The target is a nuclear receptor domain-containing protein from Clupeocephala.

Target sequence: MSGYIPSYLDRDELCVVCGDKATGYHYRCITCEGCKGFFRRTIQKNLNPTYACKYEGKCVIDKVTRNQCQECRFKKCIAVGMATDSVLFVCSYQL

Starting binder sequence: DPELEEILRMAKDDPELQAYVRRYVRIIRKALRSNNPEEQRLGRQIMRDLREFVIRKLREKAQ

Predicted structure:
């Protein structure tokens, strides 16, 4: 399952959050497994309130830097439209 | 596809949104052309999600 690349994705299709190789349509966006898992953990464990940018809230999020600022990574997930189909997203999004 | 063309027109005046939309339109077209019925269904779902996203972004910009 985790190694499958759907036929609707080119092999060079990129995650809309970080630009790593995309693996599918996850949480209403084309993402890599890393951003899929990051978004899921953040929502399921309500971690967003614990995130704080150590800089100016404008960190570059790419394949290399995405783990350097969790607040900016999550903000980008939201900005590109990542969402769940459930009430949990609404509760987490309301910060 | 008339719905995809409408979504593209909705984004015409916002270059960042237009680039985002064009990327998803390509993916939707591949999914709709798939021999796999589940991928065809997913293509229609992605199209609905994209329309909702574009409408929301346009409303945010219009404030």
């Amino acid at each position: 399952m985790s190694g499958y690349i759907p036929s609707y994705l080119d092999r060079d299709e990129l995650c809309v959050v970080c630009g790593d190789k995309a693996t599918g349509y996850h949480y209403r966006c084309i993402t890599c497994e890393g951003c899929k898992g990051f978004f899921r953990r953040t929502i399921q464990k309500n971690l967003n309130p614990t995130y704080a940018c150590k800089y100016e809230g404008k960190c570059v999020i790419d394949k290399v830097t995405r783990n350097q600022c969790q607040e900016c990574r999550f903000k980008k997930c939201i900005a590109v439209g990542m969402a769940t189909d459930s009430v949990l997203f609404v509760c987490s999004y309301q910060l | 596809d008339p719905e995809l063309e409408e979504i593209l027109r909705m984004a015409k005046d916002d270059p960042e949104l237009q680039a985002y939309v064009r990327r998803y339109v390509r993916i939707i077209r591949k999914a709709l052309r798939s021999n796999n019925p589940e991928e065809q269904r997913l293509g229609r779902q992605i199209m609905r999600d994209l329309r909702e996203f574009v409408i929301r972004k346009l409303r945010e910009k219009a404030q």

Every structure and binding outcome here comes from computation, not from experiment.

## Design 1: Y24W, D49Y

If the binder were made with Y24W and D49Y, would it lose grip on the target?

Prediction: Yes, its grip would loosen. In the starting binder, Y24 on helix 2 nestles against target V16, Y25 and I30 and hydrogen-bonds to the I30 backbone. Binder D49 on helix 3 hydrogen-bonds to target Y25 and forms a salt bridge with R28. The variant cannot be placed reliably, so crowding by the larger rings is only a guess.

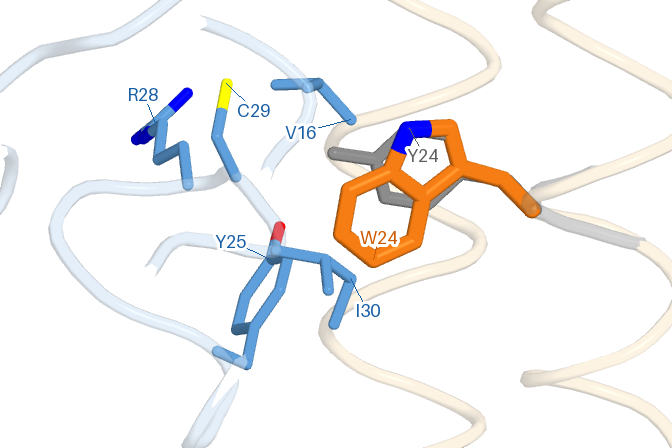
Y24W overlaid on the earlier pose, with the old side chain gray, the new one orange, and target V16, Y25, R28, C29 and I30 blue. Each close-up shows one of several predicted models, with close polar atoms joined by dashes; the text counts only contacts that most of the models share.

## Design 2: R26E, D49E, R56M

Are R26E, D49E and R56M together deleterious to binding?

Prediction: Yes, deleterious. Binder R26 loses its salt bridges to target D10 and E13, which would probably repel a glutamate. Binder E49 keeps the hydrogen bond to target Y25 but not the salt bridge to R28, while position 56 gives up only a glancing touch of target G81. Lost charge pairing is the likely cost.

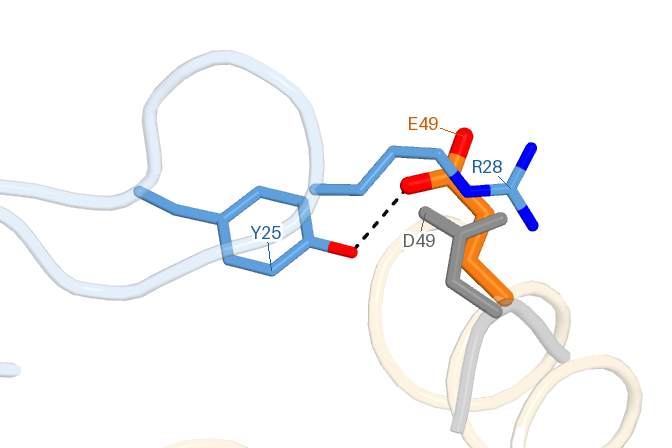
D49E beside target Y25 and R28.

## Design 3: Y24W, I46Y

Is the variant with Y24W and I46Y a poorer binder than the running best, still the starting design?

Prediction: Yes, a far poorer binder. Binder Y24 and I46 both originally lean on target Y25. Enlarging both may overfill that space, though the variant yields no dependable structure to check.

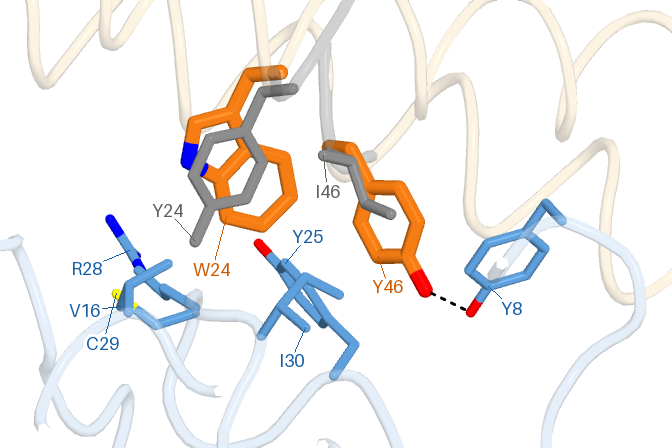
Y24W and I46Y among target Y8, V16, Y25 and I30.

## Design 4: I46M

Does I46M reduce the binder's affinity for the target?

Prediction: No, affinity seems to increase. Isoleucine at this helix 3 position touches only target Y25, whereas methionine also reaches Y8. Its longer, flexible, nonpolar chain plausibly adapts to both rings. I46M is carried forward.

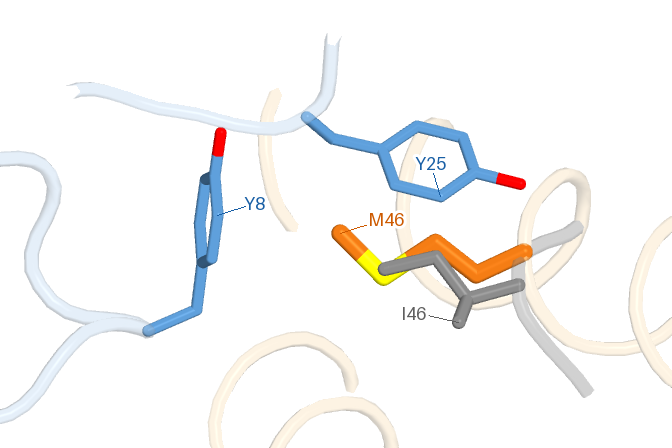
I46M with target Y8 and Y25.

## Design 5: Y24A, L42F, F53M

Would a variant with Y24A, L42F and F53M lose grip on the target?

Prediction: Yes, its grip would loosen greatly. Alanine removes the binder ring that meets target Y25, C29 and I30, along with its hydroxyl. Binder L42, against target Y8 and Y25, and binder F53, against target V80 and G81, change too. With no trustworthy placement for the variant, the blame cannot be divided.

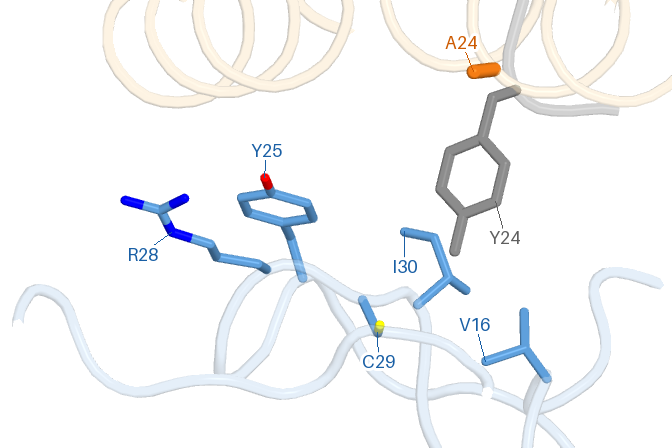
Y24A near target V16, Y25, C29 and I30.

## Design 6: K30R

Is K30R deleterious to binding of the target?

Prediction: No, it is about neutral. Both positive side chains rest against target Y8 and pair with D10. Arginine adds a hydrogen bond to the target S7 backbone, but binder E39 loses its own, so the changes may cancel. The running best keeps K30.

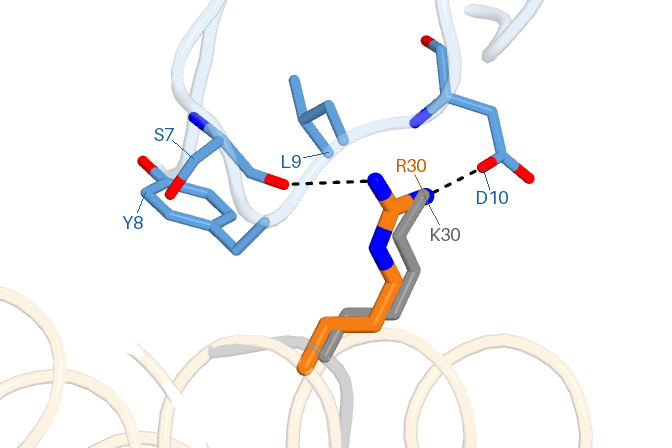
K30R beside target S7, Y8, L9 and D10.

## Design 7: Y20R, R23Q, K61A

Is the variant with Y20R, R23Q and K61A a poorer binder than the running best?

Prediction: No, it is a better binder. On helix 2, R20 retains the hydrogen bond to the target V80 backbone and adds packing against V16 and V80. Binder Q23 trades a salt bridge with target E13 for a hydrogen bond and still holds the L14 backbone. Position 61 makes no lasting contact either way.

Elsewhere, binder K57 gains a bond to the target A79 backbone, while binder Y24, R26 and E39 lose links to target Y25, D10 and the S7 backbone, respectively. The added packing may help, but no mutation is tested alone. All three are carried forward.

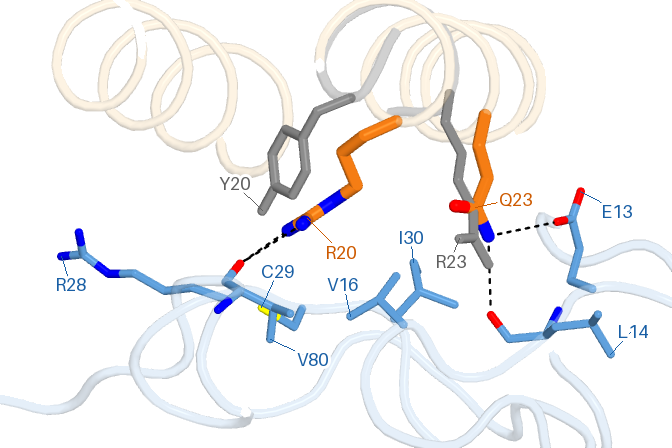
R23Q and Y20R with target E13, L14, V16 and V80.

## Design 8: R20K, R26Y, A31L

Do R20K, R26Y and A31L reduce affinity for the target?

Prediction: Yes, affinity seems to decrease. Binder K20 keeps its hydrogen bond but stops packing against target V16 and V80. Binder Y26 exchanges the salt bridge to target E13 for a hydrogen bond to D10 and contact with R11, while position 31 still touches target Y8. Binder Q23 also loses its hydrogen bonds, so the cost may be spread along helix 2.

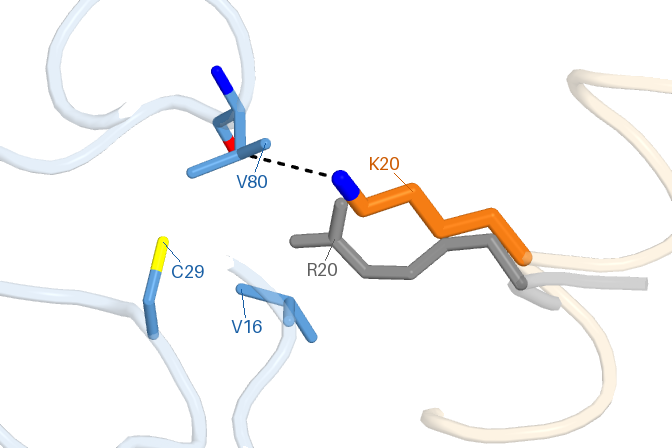
R20K near target V16, C29 and V80.

## Design 9: E52D

If the E52D variant were made, would it lose grip on the target?

Prediction: No, its grip stays about the same. The shorter acid on helix 3 no longer reaches target R28, suggesting that this salt bridge contributes little. The running best keeps E52.

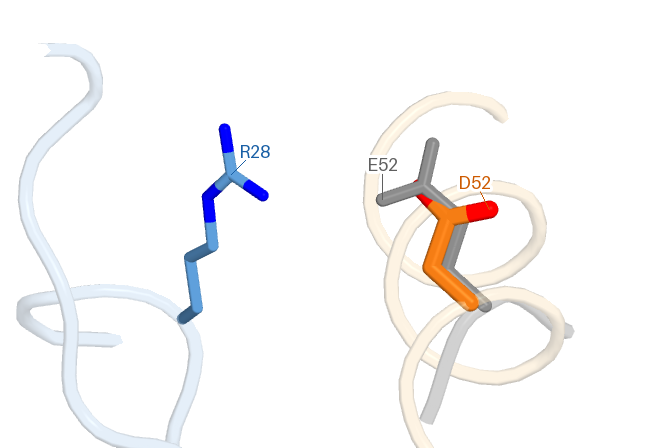
E52D with target R28.

## Design 10: M46K

Is M46K deleterious to binding?

Prediction: Yes, severely deleterious. No reliable bound arrangement emerges. Lysine is long and flexible like methionine, so the likely trouble is burying a charge against target Y8 and Y25.

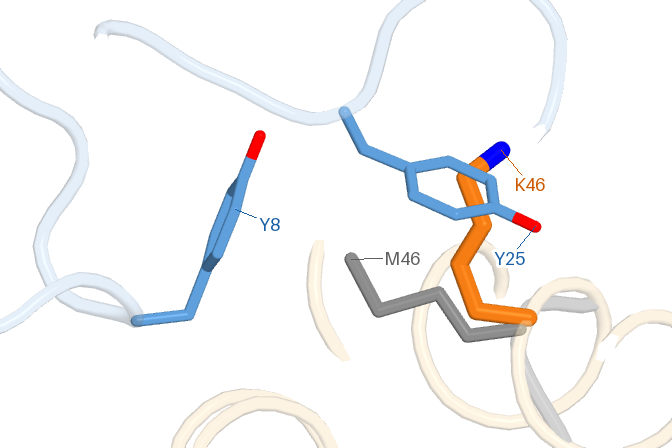
M46K overlaid on the earlier pose beside target Y8 and Y25.

## Design 11: S34A, M46W

Is the variant with S34A and M46W a poorer binder than the running best?

Prediction: Yes, a far poorer binder. S34, in a binder loop, only grazes target S7. Suspicion therefore falls on fitting a rigid tryptophan against target Y8 and Y25, but the mutations come together and the variant's position is uncertain.

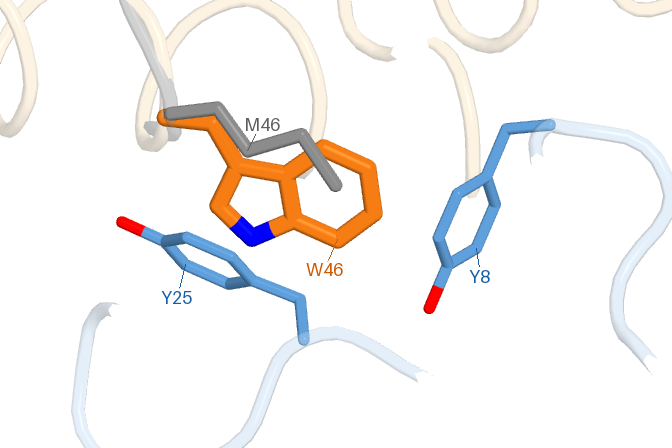
M46W overlaid on the earlier pose beside target Y8 and Y25.

## Design 12: D49W

Does D49W reduce the binder's affinity for the target?

Prediction: Yes, affinity seems to fall sharply. Tryptophan still touches target Y25 and R28 but loses the hydrogen bond to Y25. Binder R20 and Q23 also lose their bonds to the target backbone, and binder I27 leaves target L9. Bulk on helix 3 may thus unseat helix 2.

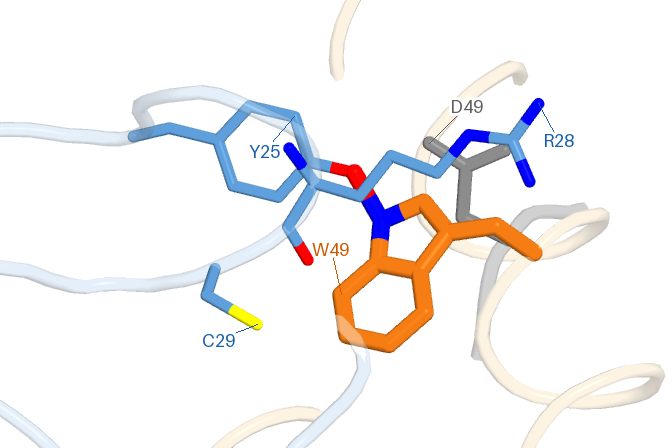
D49W among target Y25, R28 and C29.

## Design 13: K30N, L42P, K57M

Would a variant with K30N, L42P and K57M lose grip on the target?

Prediction: Yes, its grip would loosen greatly. Binder N30 bonds to the target Y8 backbone but cannot form a salt bridge with D10. Binder P42 abandons target Y8 and Y25, and binder M57 loses the bond to target A79. Proline may also distort helix 3, since it lacks a backbone amide hydrogen.

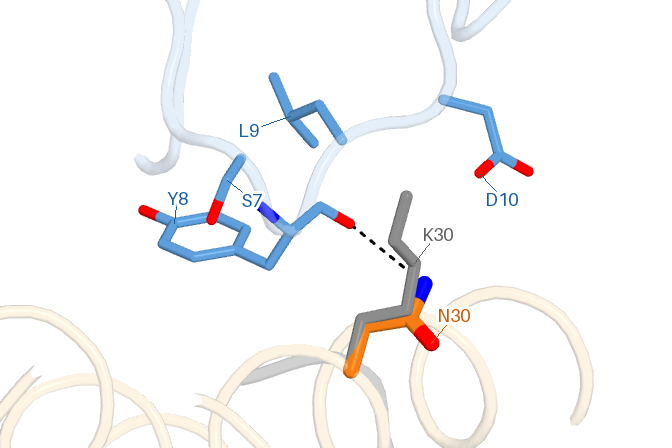
K30N beside target S7, Y8, L9 and D10.

## Design 14: L42W, M46T, D49A

Are L42W, M46T and D49A together deleterious to binding?

Prediction: Yes, highly deleterious. All three original residues meet target Y25, and the first two also meet Y8. The variant has no dependable docking, but plausibly position 42 becomes too bulky and 46 too short, while 49 loses its hydrogen-bonding group.

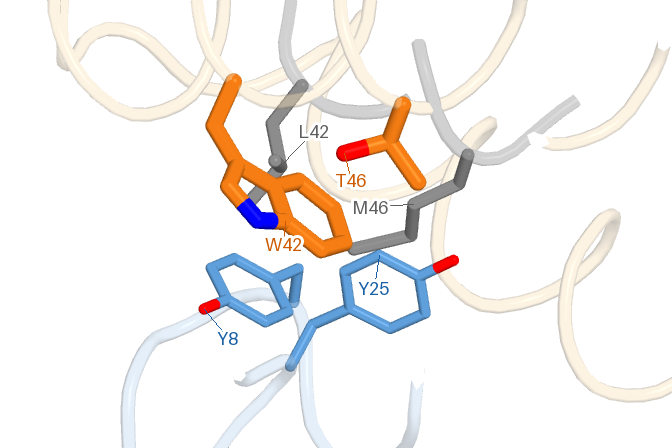
L42W and M46T with target Y8 and Y25.

## Design 15: R20L, K30R

Is the variant with R20L and K30R a poorer binder than the running best, still design 7?

Prediction: No, it is a better binder. Binder L20 keeps nonpolar contact with target V16 but releases V80. Binder R30 holds target Y8 and D10, without the S7 backbone bond that lysine makes in design 7. Meanwhile, binder Y24 regains target Y25, and binder R26 regains target D10.

Those recoveries may explain the gain. K30R alone is neutral in an earlier background, which points toward leucine without proving it. Both mutations are carried forward.

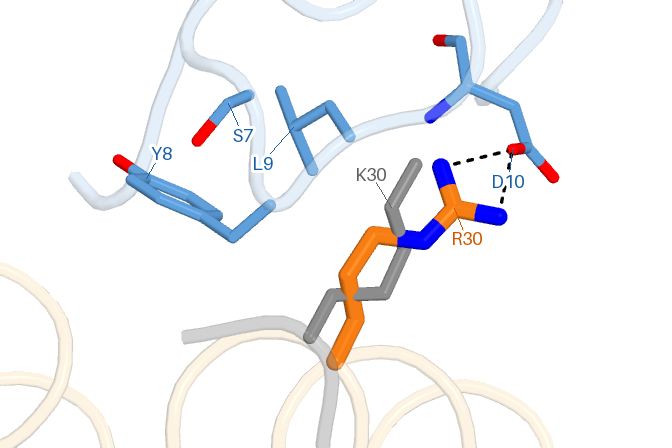
K30R near target S7, Y8, L9 and D10.

## Design 16: R26N, R30H

Do R26N and R30H reduce affinity for the target?

Prediction: Yes, affinity seems to decrease. Binder N26 loses the salt bridges to target D10 and E13, and binder H30 keeps target Y8 but loses D10. Asparagine and a mostly uncharged histidine probably suit this acidic loop poorly.

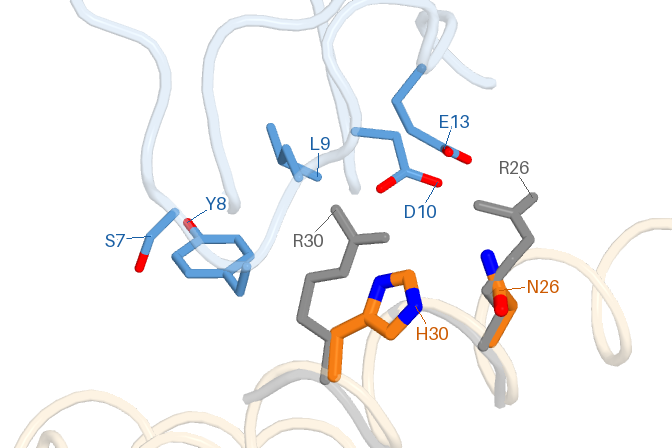
R30H and R26N with target S7, Y8, D10 and E13.

## What the target wants

Design 15 is the overall best and is predicted to bind far better than the start. Relative to the starting binder, it carries Y20L, R23Q, K30R, I46M and K61A.

Final sequence: DPELEEILRMAKDDPELQALVRQYVRIIRRALRSNNPEEQRLGRQMMRDLREFVIRKLREAAQ

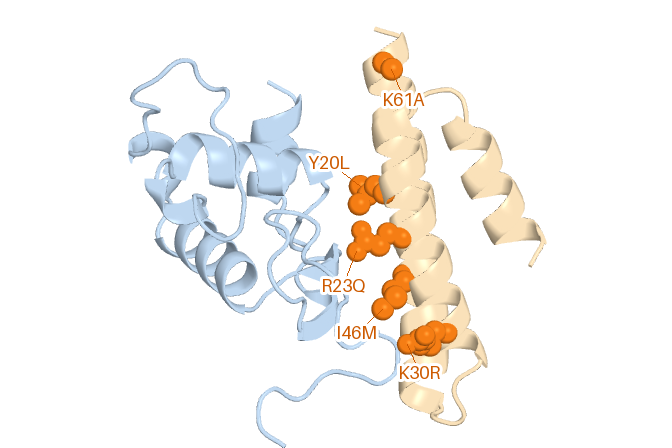
The final complex, with the target pale blue, the binder pale orange, and side chains that differ from the start as orange spheres.

The predictions favor moderately sized nonpolar side chains at binder positions 42 and 46, against target Y8 and Y25, with M46 the best-supported gain. Nearby, they favor a small acid at 49 that hydrogen-bonds to target Y25.

On helix 2, they favor positive charges at 26 and 30 facing the target's acidic D10 and E13 loop, and tyrosine at 24 against target V16, Y25, C29 and I30. Leucine at 20 and a hydrogen-bonding glutamine at 23 also fit, though all this evidence comes from combined mutations. Binder I27, E39, F53 and K57 complete the modelled interface but are never varied alone, while the E52 salt bridge appears dispensable.

The predictions disfavor lysine at 46 and tryptophan at 49 most clearly. Less directly, they argue against large rings at 42 or 46, proline at 42, replacing Y24, and removing the positive charges at 26 and 30.